# Reading a nanobody interface on a TPRKB-like protein

The target is the EKC/KEOPS complex subunit TPRKB-like, from Ditrysia.

Target sequence: MVSTTQPKYQIIELDPDTNTKLKLYLFKNVQNVEMIRDNIIHGVWKCTGIKPGLIIDPFQVAVAANKAVLDEKRDAMVTRSVYTEILYNLSATKNISQSLLKFGIHKDMHILFCFLVTEDQDTSSEIIPKIEGEMCSMKDLSKFTSFEETKHVYKLNHLKGNERLLDLIVSKMATKAFVTH

Starting nanobody, numbered sequentially along the chain: QVQLQESGGGLVMTGGSLRLSCAVSGRTSDIKQFAWFRQAPGKEREFVSGMVNDLTPKYSADSVKDRFTISRDKTKNTVYLQMNSLKPEDTAVYYCAASSTLVSMLDPPRKEFGYWGQGTQVTVSS

In silico complex, binder last:
């Protein structure tokens, strides 16, 4: 292995109209989940904590975050904060409480952290050092993914393999918005 | 059906900038993702930068992060790679690629891209 500095987080540029970047960190064996969850729920920490077992690729989070930031700008969010909106957008259902419970952390030992970074603000430098766990490369994401559980959550458990699974998941996320109320 | 043609390669000094273009023709409505790959002498073709069609998220390989930017001009049917702060290790043949399916953002495999250009040489000198 070549000795180089490799970032343990991933940066994804969202829609240019948002002037926002998505910053992702993956942690395993987290010991202080209750404190982390409390800070997120009470709005002290401006980030999203996601169950990595339900994420097969960063693209799921990028689609969810992009929509959340666009809807925040357009005053069209369904939830009260852009960070809960990301969890809602990951879900294929319109049930807010079930979406937050399914994708958000509770007592999870492994956490995918999601930060929204702007030109003047990146809170990850303050928050990440307070996580009591092992930081992983985002390239390790598949080691935490439960393909069986993920297929179940997206109502795809009848599929035999994983071919085009990302395509199908993103389609279910995107078409949720066309269900009328 | 979809054809890709790169241009804009050439010789540039270290620290310089270059803008690659990829002309896209044919039936583009089914294309979901564009990417740039590169292949240096003696190395395997590697992912550089990608974007999903219609103003969706962009991402780049760690080696070019913050220096290279992919973009698209729909009116000209052209995909670009803006390359800034060029280094000698960026010397390679650069390829434009497209896919009709979504491809993973984690180390996108070249086999997932069904359409390829012929490549354009970029040489960065000291």
């Amino acid at each position: 292995m070549v000795s180089t500095t490799q970032p343990k987080y991933q940066i994804i540029e969202l829609d240019p109209d948002t002037n926002t970047k998505l910053k992702l960190y993956l942690f395993k064996n987290v010991q202080n989940v209750e404190m982390i969850r409390d800070n997120i729920i009470h709005g002290v920490w401006k980030c999203t904590g996601i169950k990595p077992g339900l994420i097969i690729d960063p693209f799921q989070v990028a689609v969810a975050a992009n929509k959340a930031v666009l809807d925040e700008k357009r005053d069209a969010m369904v939830t009260r904060s852009v960070y809960t909106e990301i969890l809602y957008n990951l879900s294929a259902t319109k049930n807010i409480s079930q979406s937050l419970l399914k994708f958000g952390i509770h007592k999870d030992m492994h956490i995918l952290f999601c930060f929204l970074v702007t030109e003047d603000q990146d809170t990850s430098s303050e928050i990440i050092p307070k996580i009591e766990g092992e930081m992983c490369s985002m390239k390790d994401l598949s080691k935490f993914t439960s393909f069986e559980e993920t297929k179940h959550v997206y109502k795809l458990n009848h599929l035999k393999g994983n071919e085009r699974l990302l395509d199908l998941i993103v389609s279910k996320m995107a078409t949720k918005a066309f269900v009328t109320h | 059906q979809v054809q890709l043609q790169e241009s804009g390669g050439g010789l540039v000094m270290t620290g310089g900038s270059l803008r690659l273009s990829c002309a896209v023709s044919g039936r583009t409505s089914d294309i979901k993702q564009f990417a740039w790959f590169r292949q240096a002498p003696g190395k395997e073709r590697e992912f550089v930068s990608g974007m999903v069609n219609d103003l969706t998220p962009k991402y780049s390989a760690d080696s070019v992060k913050d220096r290279f930017t992919i973009s698209r001009d729909k009116t000209k049917n052209t995909v670009y790679l803006q390359m800034n702060s060029l280094k000698p290790e960026d010397t390679a043949v650069y390829y434009c690629a497209a896919s009709s399916t979504l491809v993973s953002m984690l180390d996108p495999p070249r086999k997932e891209f069904g359409y390829w250009g012929q490549g354009t040489q970029v040489t960065v000198s000291s």

The structures and outcomes below are all computed, not measured: they are a structural model's plausible but untested predictions.

## Round 1: position 102

The first incumbent is the starting design, with L at position 102 in CDR3. How does the mutation L to F at position 102 fare?

Prediction: The variant is inferior by the score, so the incumbent stays. L102 lies against the target's F59, D167 and V170, and its backbone hydrogen bonds to D167. With F102 the model settles on no trustworthy placement, so its new contacts can't be read. Perhaps the bulkier aromatic ring fits this spot less well than leucine.

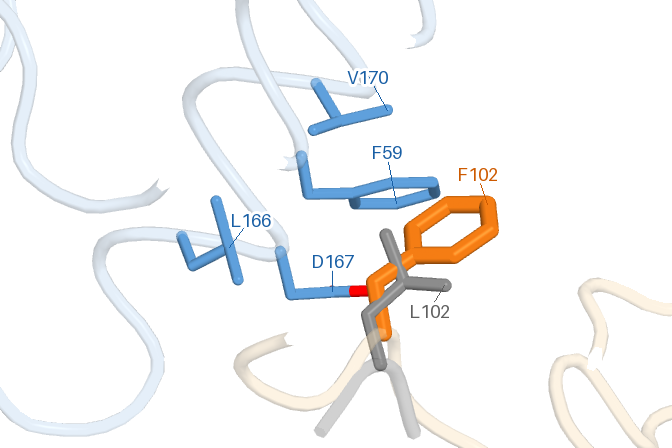
Close-up of L to F at position 102, with the old side chain in gray, the new one in orange and the target's F59, L166, D167 and V170 in blue. Each close-up shows one of several predicted models, with close polar atoms joined by dashes; the discussion ignores those that don't recur across predictions.

## Round 2: position 106

Further along CDR3, the incumbent has L106. What follows from the mutation L to N at position 106?

Prediction: This one comes out behind, and L106 is kept. The leucine rests against the target's P58, M138 and L141, a nonpolar group. No dependable pose emerges for N106. A likely reason is polarity: asparagine's amide gains little from greasy neighbors that suit leucine.

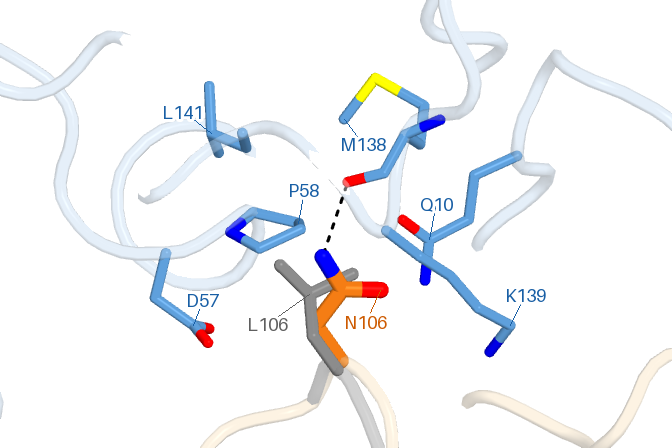
Close-up of L to N at position 106, with the target's P58, M138 and L141 among the residues drawn.

## Round 3: position 32

K32, in CDR1, is a positively charged residue. Does the mutation K to R at position 32 change the design's standing?

Prediction: Hardly at all; the two designs are level by the score, and the incumbent remains. K32 forms a salt bridge with the target's D167, and R32 forms the same one. Both side chains carry a positive charge, which probably explains why they are interchangeable here.

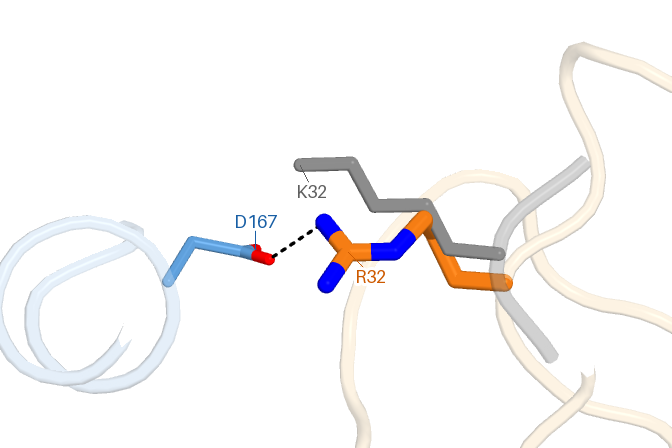
Close-up of K to R at position 32, beside the target's D167.

## Round 4: position 103

V103 sits in CDR3 between L102 and S104. What is the effect of the mutation V to F at position 103?

Prediction: The phenylalanine variant is inferior by the score and is not carried forward. V103 has only a marginal contact with the target's L166, and the model can't place F103 with confidence. So little contact at the start leaves the drop largely unexplained.

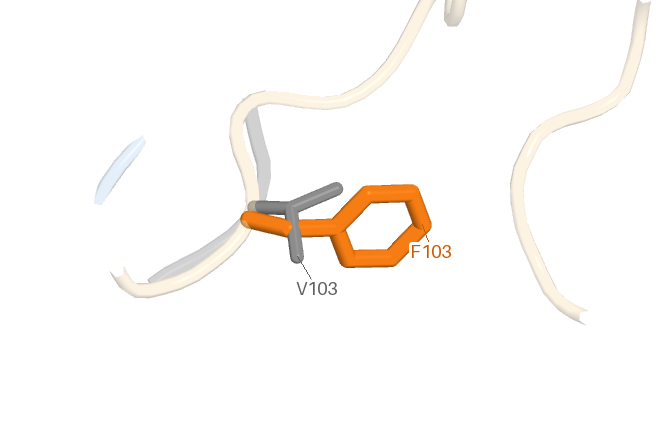
Close-up of V to F at position 103, where no target residue is close enough to be drawn.

## Round 5: position 57

In CDR2, the incumbent has P57. How does the mutation P to F at position 57 compare?

Prediction: It comes out far ahead, and the variant becomes the new incumbent. P57 touches the target's F59 and A62. F57 keeps both and adds L14, V63 and N66, while the neighboring K58 gains contact with the target's E13. The larger aromatic side chain can presumably cover more of this mostly nonpolar patch.

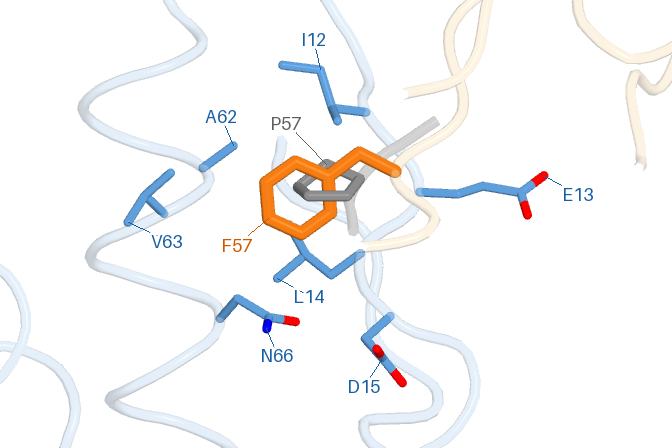
Close-up of P to F at position 57, with the target's L14, A62, V63 and N66 among the residues drawn.

## Round 6: positions 57, 102 and 105

Three mutations now arrive together: F to V at position 57 in CDR2, and L to I at position 102 and M to L at position 105, both in CDR3. Where does the triple variant land?

Prediction: It falls behind the incumbent, which stays. V57 loses most of what F57 held, keeping only marginal contact with the target's I12, E13 and A62. I102 keeps F59, L166 and the backbone hydrogen bond to D167 but gives up V170. L105 keeps its backbone hydrogen bonds to Q10 and D57 and its contact with I12 and F59, but not P58. The nanobody's L55 picks up V63. The shrunken contact at position 57 may well matter, but this round can't separate the three mutations.

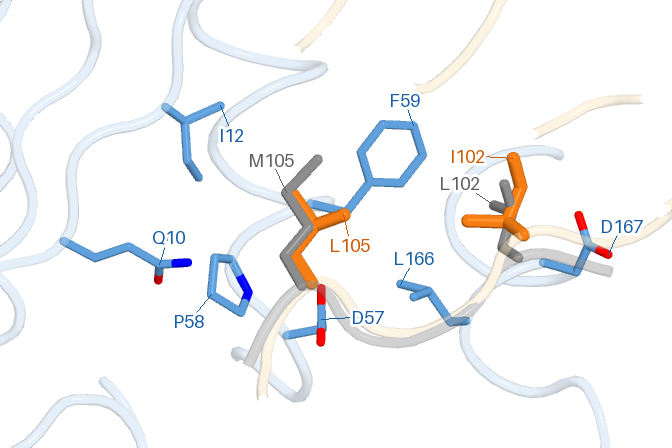
Close-up of M to L at position 105 and L to I at position 102, with the target's I12, F59, L166 and D167 among the residues drawn.

## Round 7: position 52

V52 is a small nonpolar residue in CDR2. What does the mutation V to L at position 52 do?

Prediction: The result is a near tie, and V52 stays. Valine and leucine both lie against the target's F59, so the similar outcome probably reflects their similar nonpolar character. Elsewhere the changes are mixed: F57 gains I12 and Y59 gains F59, while L102 loses its side-chain contact with D167 and M105 trades its backbone hydrogen bond to Q10 for simple contact.

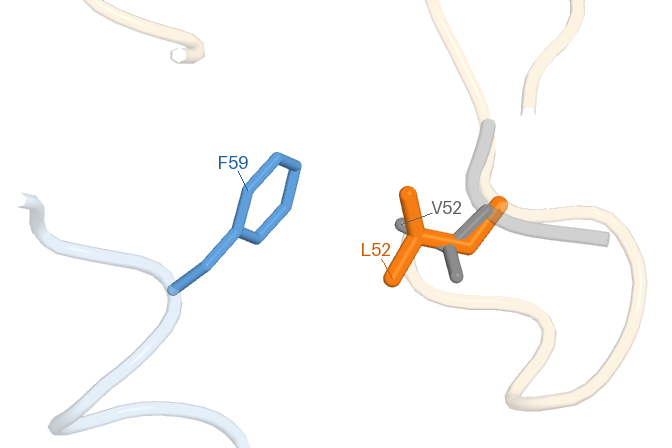
Close-up of V to L at position 52, beside the target's F59.

## Round 8: position 105

The incumbent still has M105 in CDR3. How does the mutation M to L at position 105 do by itself?

Prediction: It is superior by the score, and L105 joins the incumbent. Yet the contacts at this position read the same before and after: backbone hydrogen bonds to the target's Q10 and D57, and nonpolar contact with I12, P58 and F59. The salt bridge between the nanobody's K32 and D167 even disappears. The contact list therefore doesn't explain the gain. It does suggest that the deficit in round 6 came from the mutations at 57, 102 or both.

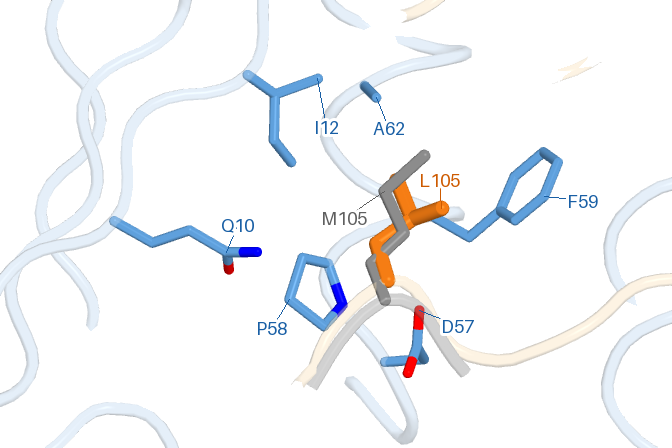
Close-up of M to L at position 105, with the target's Q10, I12, D57, P58 and F59 among the residues drawn.

## Round 9: position 107

D107, late in CDR3, carries a negative charge. What happens with the mutation D to E at position 107?

Prediction: The variant and the incumbent are practically even, so D107 is retained. Aspartate lies against the target's K139 and forms a salt bridge with it; glutamate does both as well. The shared negative charge is the likely reason that the swap makes so little difference.

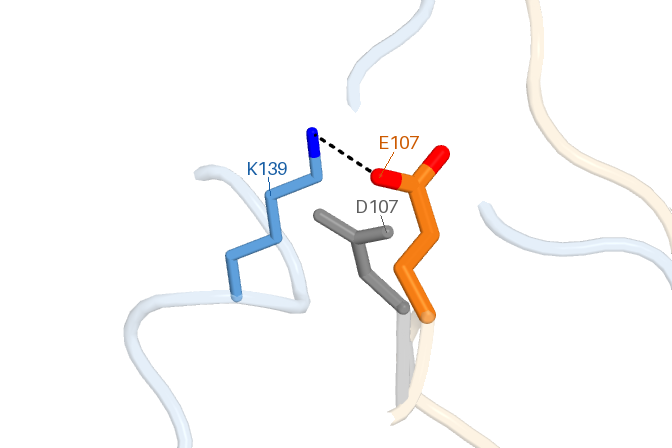
Close-up of D to E at position 107, beside the target's K139.

## Round 10: position 105 again

Position 105 now holds leucine. What does the mutation L to V at position 105 bring?

Prediction: The valine variant comes out far behind, and L105 stays. V105 keeps its backbone hydrogen bond to the target's D57 and its contact with P58, but loses the backbone hydrogen bond to Q10 and the contacts with I12 and F59. K32 regains its salt bridge with D167, though it also sits near the like-charged R164, and L55 gains F59. Those gains don't offset the drop. Valine's shorter side chain probably fills this site less well.

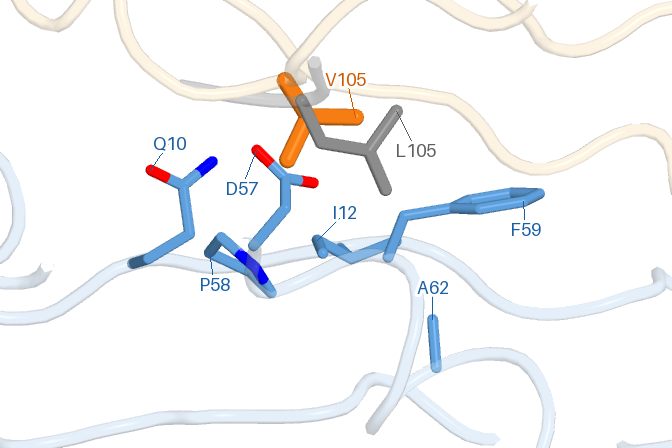
Close-up of L to V at position 105, with the target's Q10, I12, D57, P58 and F59 among the residues drawn.

## Round 11: positions 101, 102 and 106

Three CDR3 mutations are combined: T to Y at position 101, L to I at position 102 and L to R at position 106. How does the set fare?

Prediction: The combination is far inferior by the score, and the incumbent is unchanged. T101 touches the target's R164; L102 meets F59, L166, D167 and V170 and has its backbone hydrogen bond to D167; L106 meets P58, M138 and L141. None of the three replacements has a reliable placement. Putting a charged arginine among nonpolar neighbors is a plausible part of the problem, but the three effects can't be told apart.

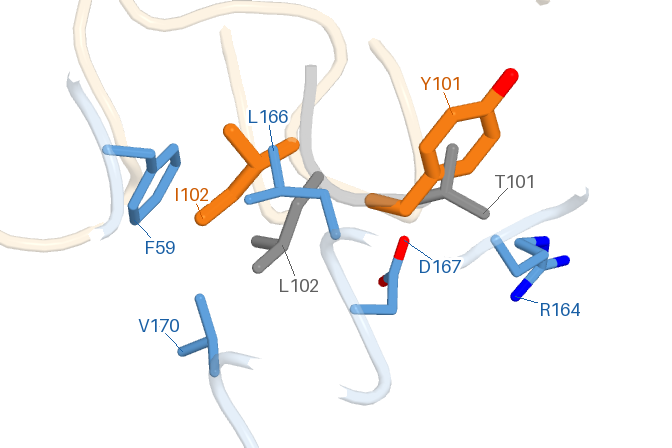
Close-up of L to I at position 102 and T to Y at position 101, laid onto the earlier design's pose, with the target's F59, R164, L166, D167 and V170.

## Round 12: position 59

Y59 lies in CDR2, two residues after F57. What does the mutation Y to A at position 59 do?

Prediction: The alanine variant drops far behind, and Y59 is kept. Y59 itself has only slight contact with the target's I11, and A59 makes equally slight contact with Q10, I11 and I12. The losses lie elsewhere: D62 leaves P7, L105 leaves P58 and L106 leaves L141. K32 recovers its salt bridge with D167 and F57 gains F59, without rescuing the result. Removing the large aromatic side chain may disturb its surroundings more than its own contacts.

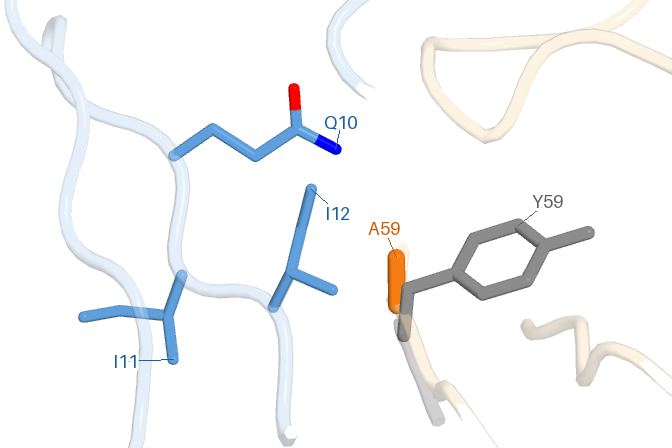
Close-up of Y to A at position 59, with the target's Q10, I11 and I12.

## Round 13: position 104

S104 is a small polar residue in CDR3. How does the design respond to the mutation S to L at position 104?

Prediction: By the score, it is far inferior, and S104 remains. The serine hydrogen bonds to the target's D57. L104 has no trustworthy pose, but its purely nonpolar side chain can't make such a bond, which is a likely reason for the fall.

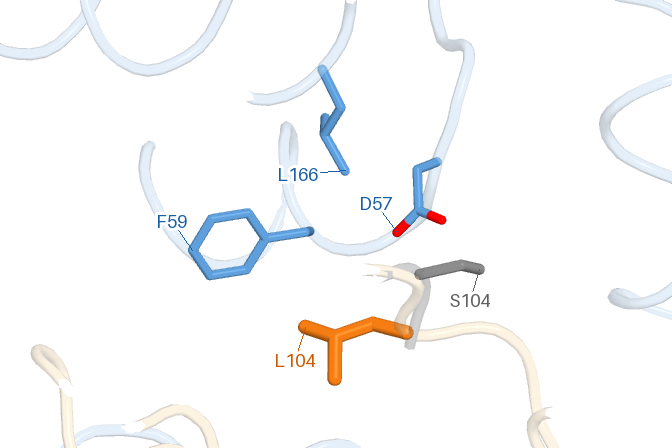
Close-up of S to L at position 104, with the target's D57, F59 and L166.

## Round 14: position 57 again

CDR2 still carries F57. What does the mutation F to M at position 57 do?

Prediction: Methionine comes out behind, leaving F57 in place. F57 touches the target's L14, A62, V63 and N66; M57 keeps all of these but V63. The slimmer, non-aromatic side chain probably covers the patch less fully.

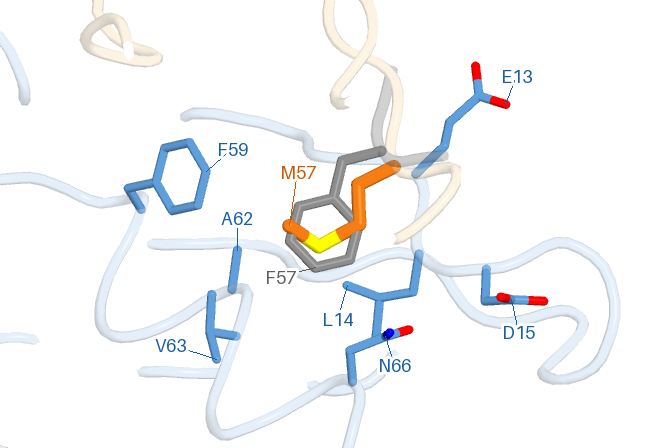
Close-up of F to M at position 57, with the target's L14, A62, V63 and N66 among the residues drawn.

## Round 15: position 57 with a charge

The same site is tested with an acidic residue. Where does the mutation F to D at position 57 leave the design?

Prediction: Far behind the incumbent, which keeps F57. The model finds no convincing placement for D57 of the nanobody, so the contacts F57 makes with L14, A62, V63 and N66 have no visible replacement. A small charged side chain is probably a poor match for this largely nonpolar patch.

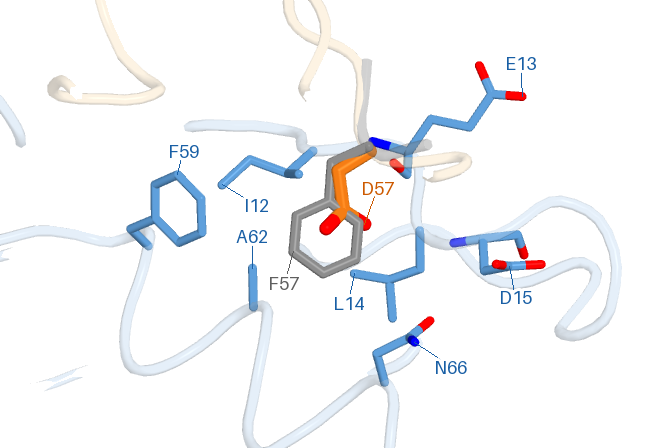
Close-up of F to D at position 57, laid onto the earlier design's pose, with the target's L14, A62 and N66 among the residues drawn.

## Round 16: positions 34, 55 and 58

Three mutations come together: F to I at position 34 in CDR1, and L to Y at position 55 and K to R at position 58, both in CDR2. How does this variant compare?

Prediction: It is superior by the score and becomes the incumbent. Position 34 has no steady target contact before or after. L55 only grazes the target's D15, F59 and V63, whereas Y55 sits firmly against F59 and V63. R58 keeps the backbone hydrogen bonding and contact with E13, then adds a salt bridge with E13, contact with P16 and a side-chain hydrogen bond to the backbone of L14. The new contacts at 55 and 58 may contribute, but no round isolates any of the three mutations.

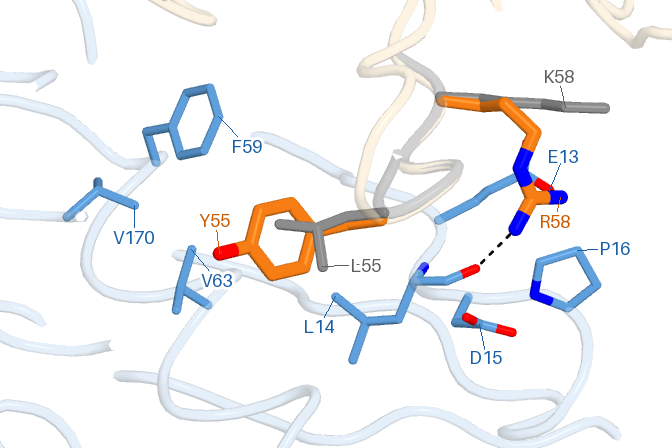
Close-up of K to R at position 58 and L to Y at position 55, with the target's E13, L14, P16, F59 and V63 among the residues drawn.

## The final design

The last incumbent is the overall best, predicted to be far better than the start. It carries I34, Y55, F57, R58 and L105.

Final nanobody: QVQLQESGGGLVMTGGSLRLSCAVSGRTSDIKQIAWFRQAPGKEREFVSGMVNDYTFRYSADSVKDRFTISRDKTKNTVYLQMNSLKPEDTAVYYCAASSTLVSLLDPPRKEFGYWGQGTQVTVSS

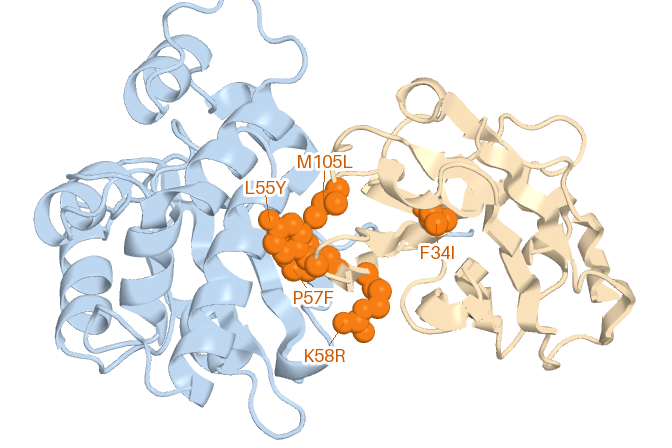
The whole final complex, with the target in pale blue, the binder in pale orange and the side chains that differ from the start as orange spheres.

## What this target wants from a binder

The predictions favor a large aromatic residue at position 57, against the target's L14, A62, V63 and N66: phenylalanine beats proline, methionine and aspartate there. In CDR3 they favor leucine at 105, near I12 and F59, over both methionine and valine. Leucine also looks best at 102 and 106, where phenylalanine and asparagine respectively do worse; isoleucine at 102 and arginine at 106 appear only in losing combinations, so their own effects stay open.

Polar contacts count where they have a partner. The predictions favor keeping serine at 104, facing D57, and an acid at 107, facing K139, where aspartate and glutamate do equally well. Lysine and arginine are equivalent at 32, but the salt bridge with D167 comes and goes without tracking the outcome. At 52, valine and leucine both serve against F59. Tyrosine at 55 and arginine at 58 look promising, though untested apart from each other and from I34.

The predictions disfavor a charge at 57, a nonpolar residue at 104 and a polar one at 106. They also advise caution at 59 and 103, where mutations hurt although the original residues have little contact with the target.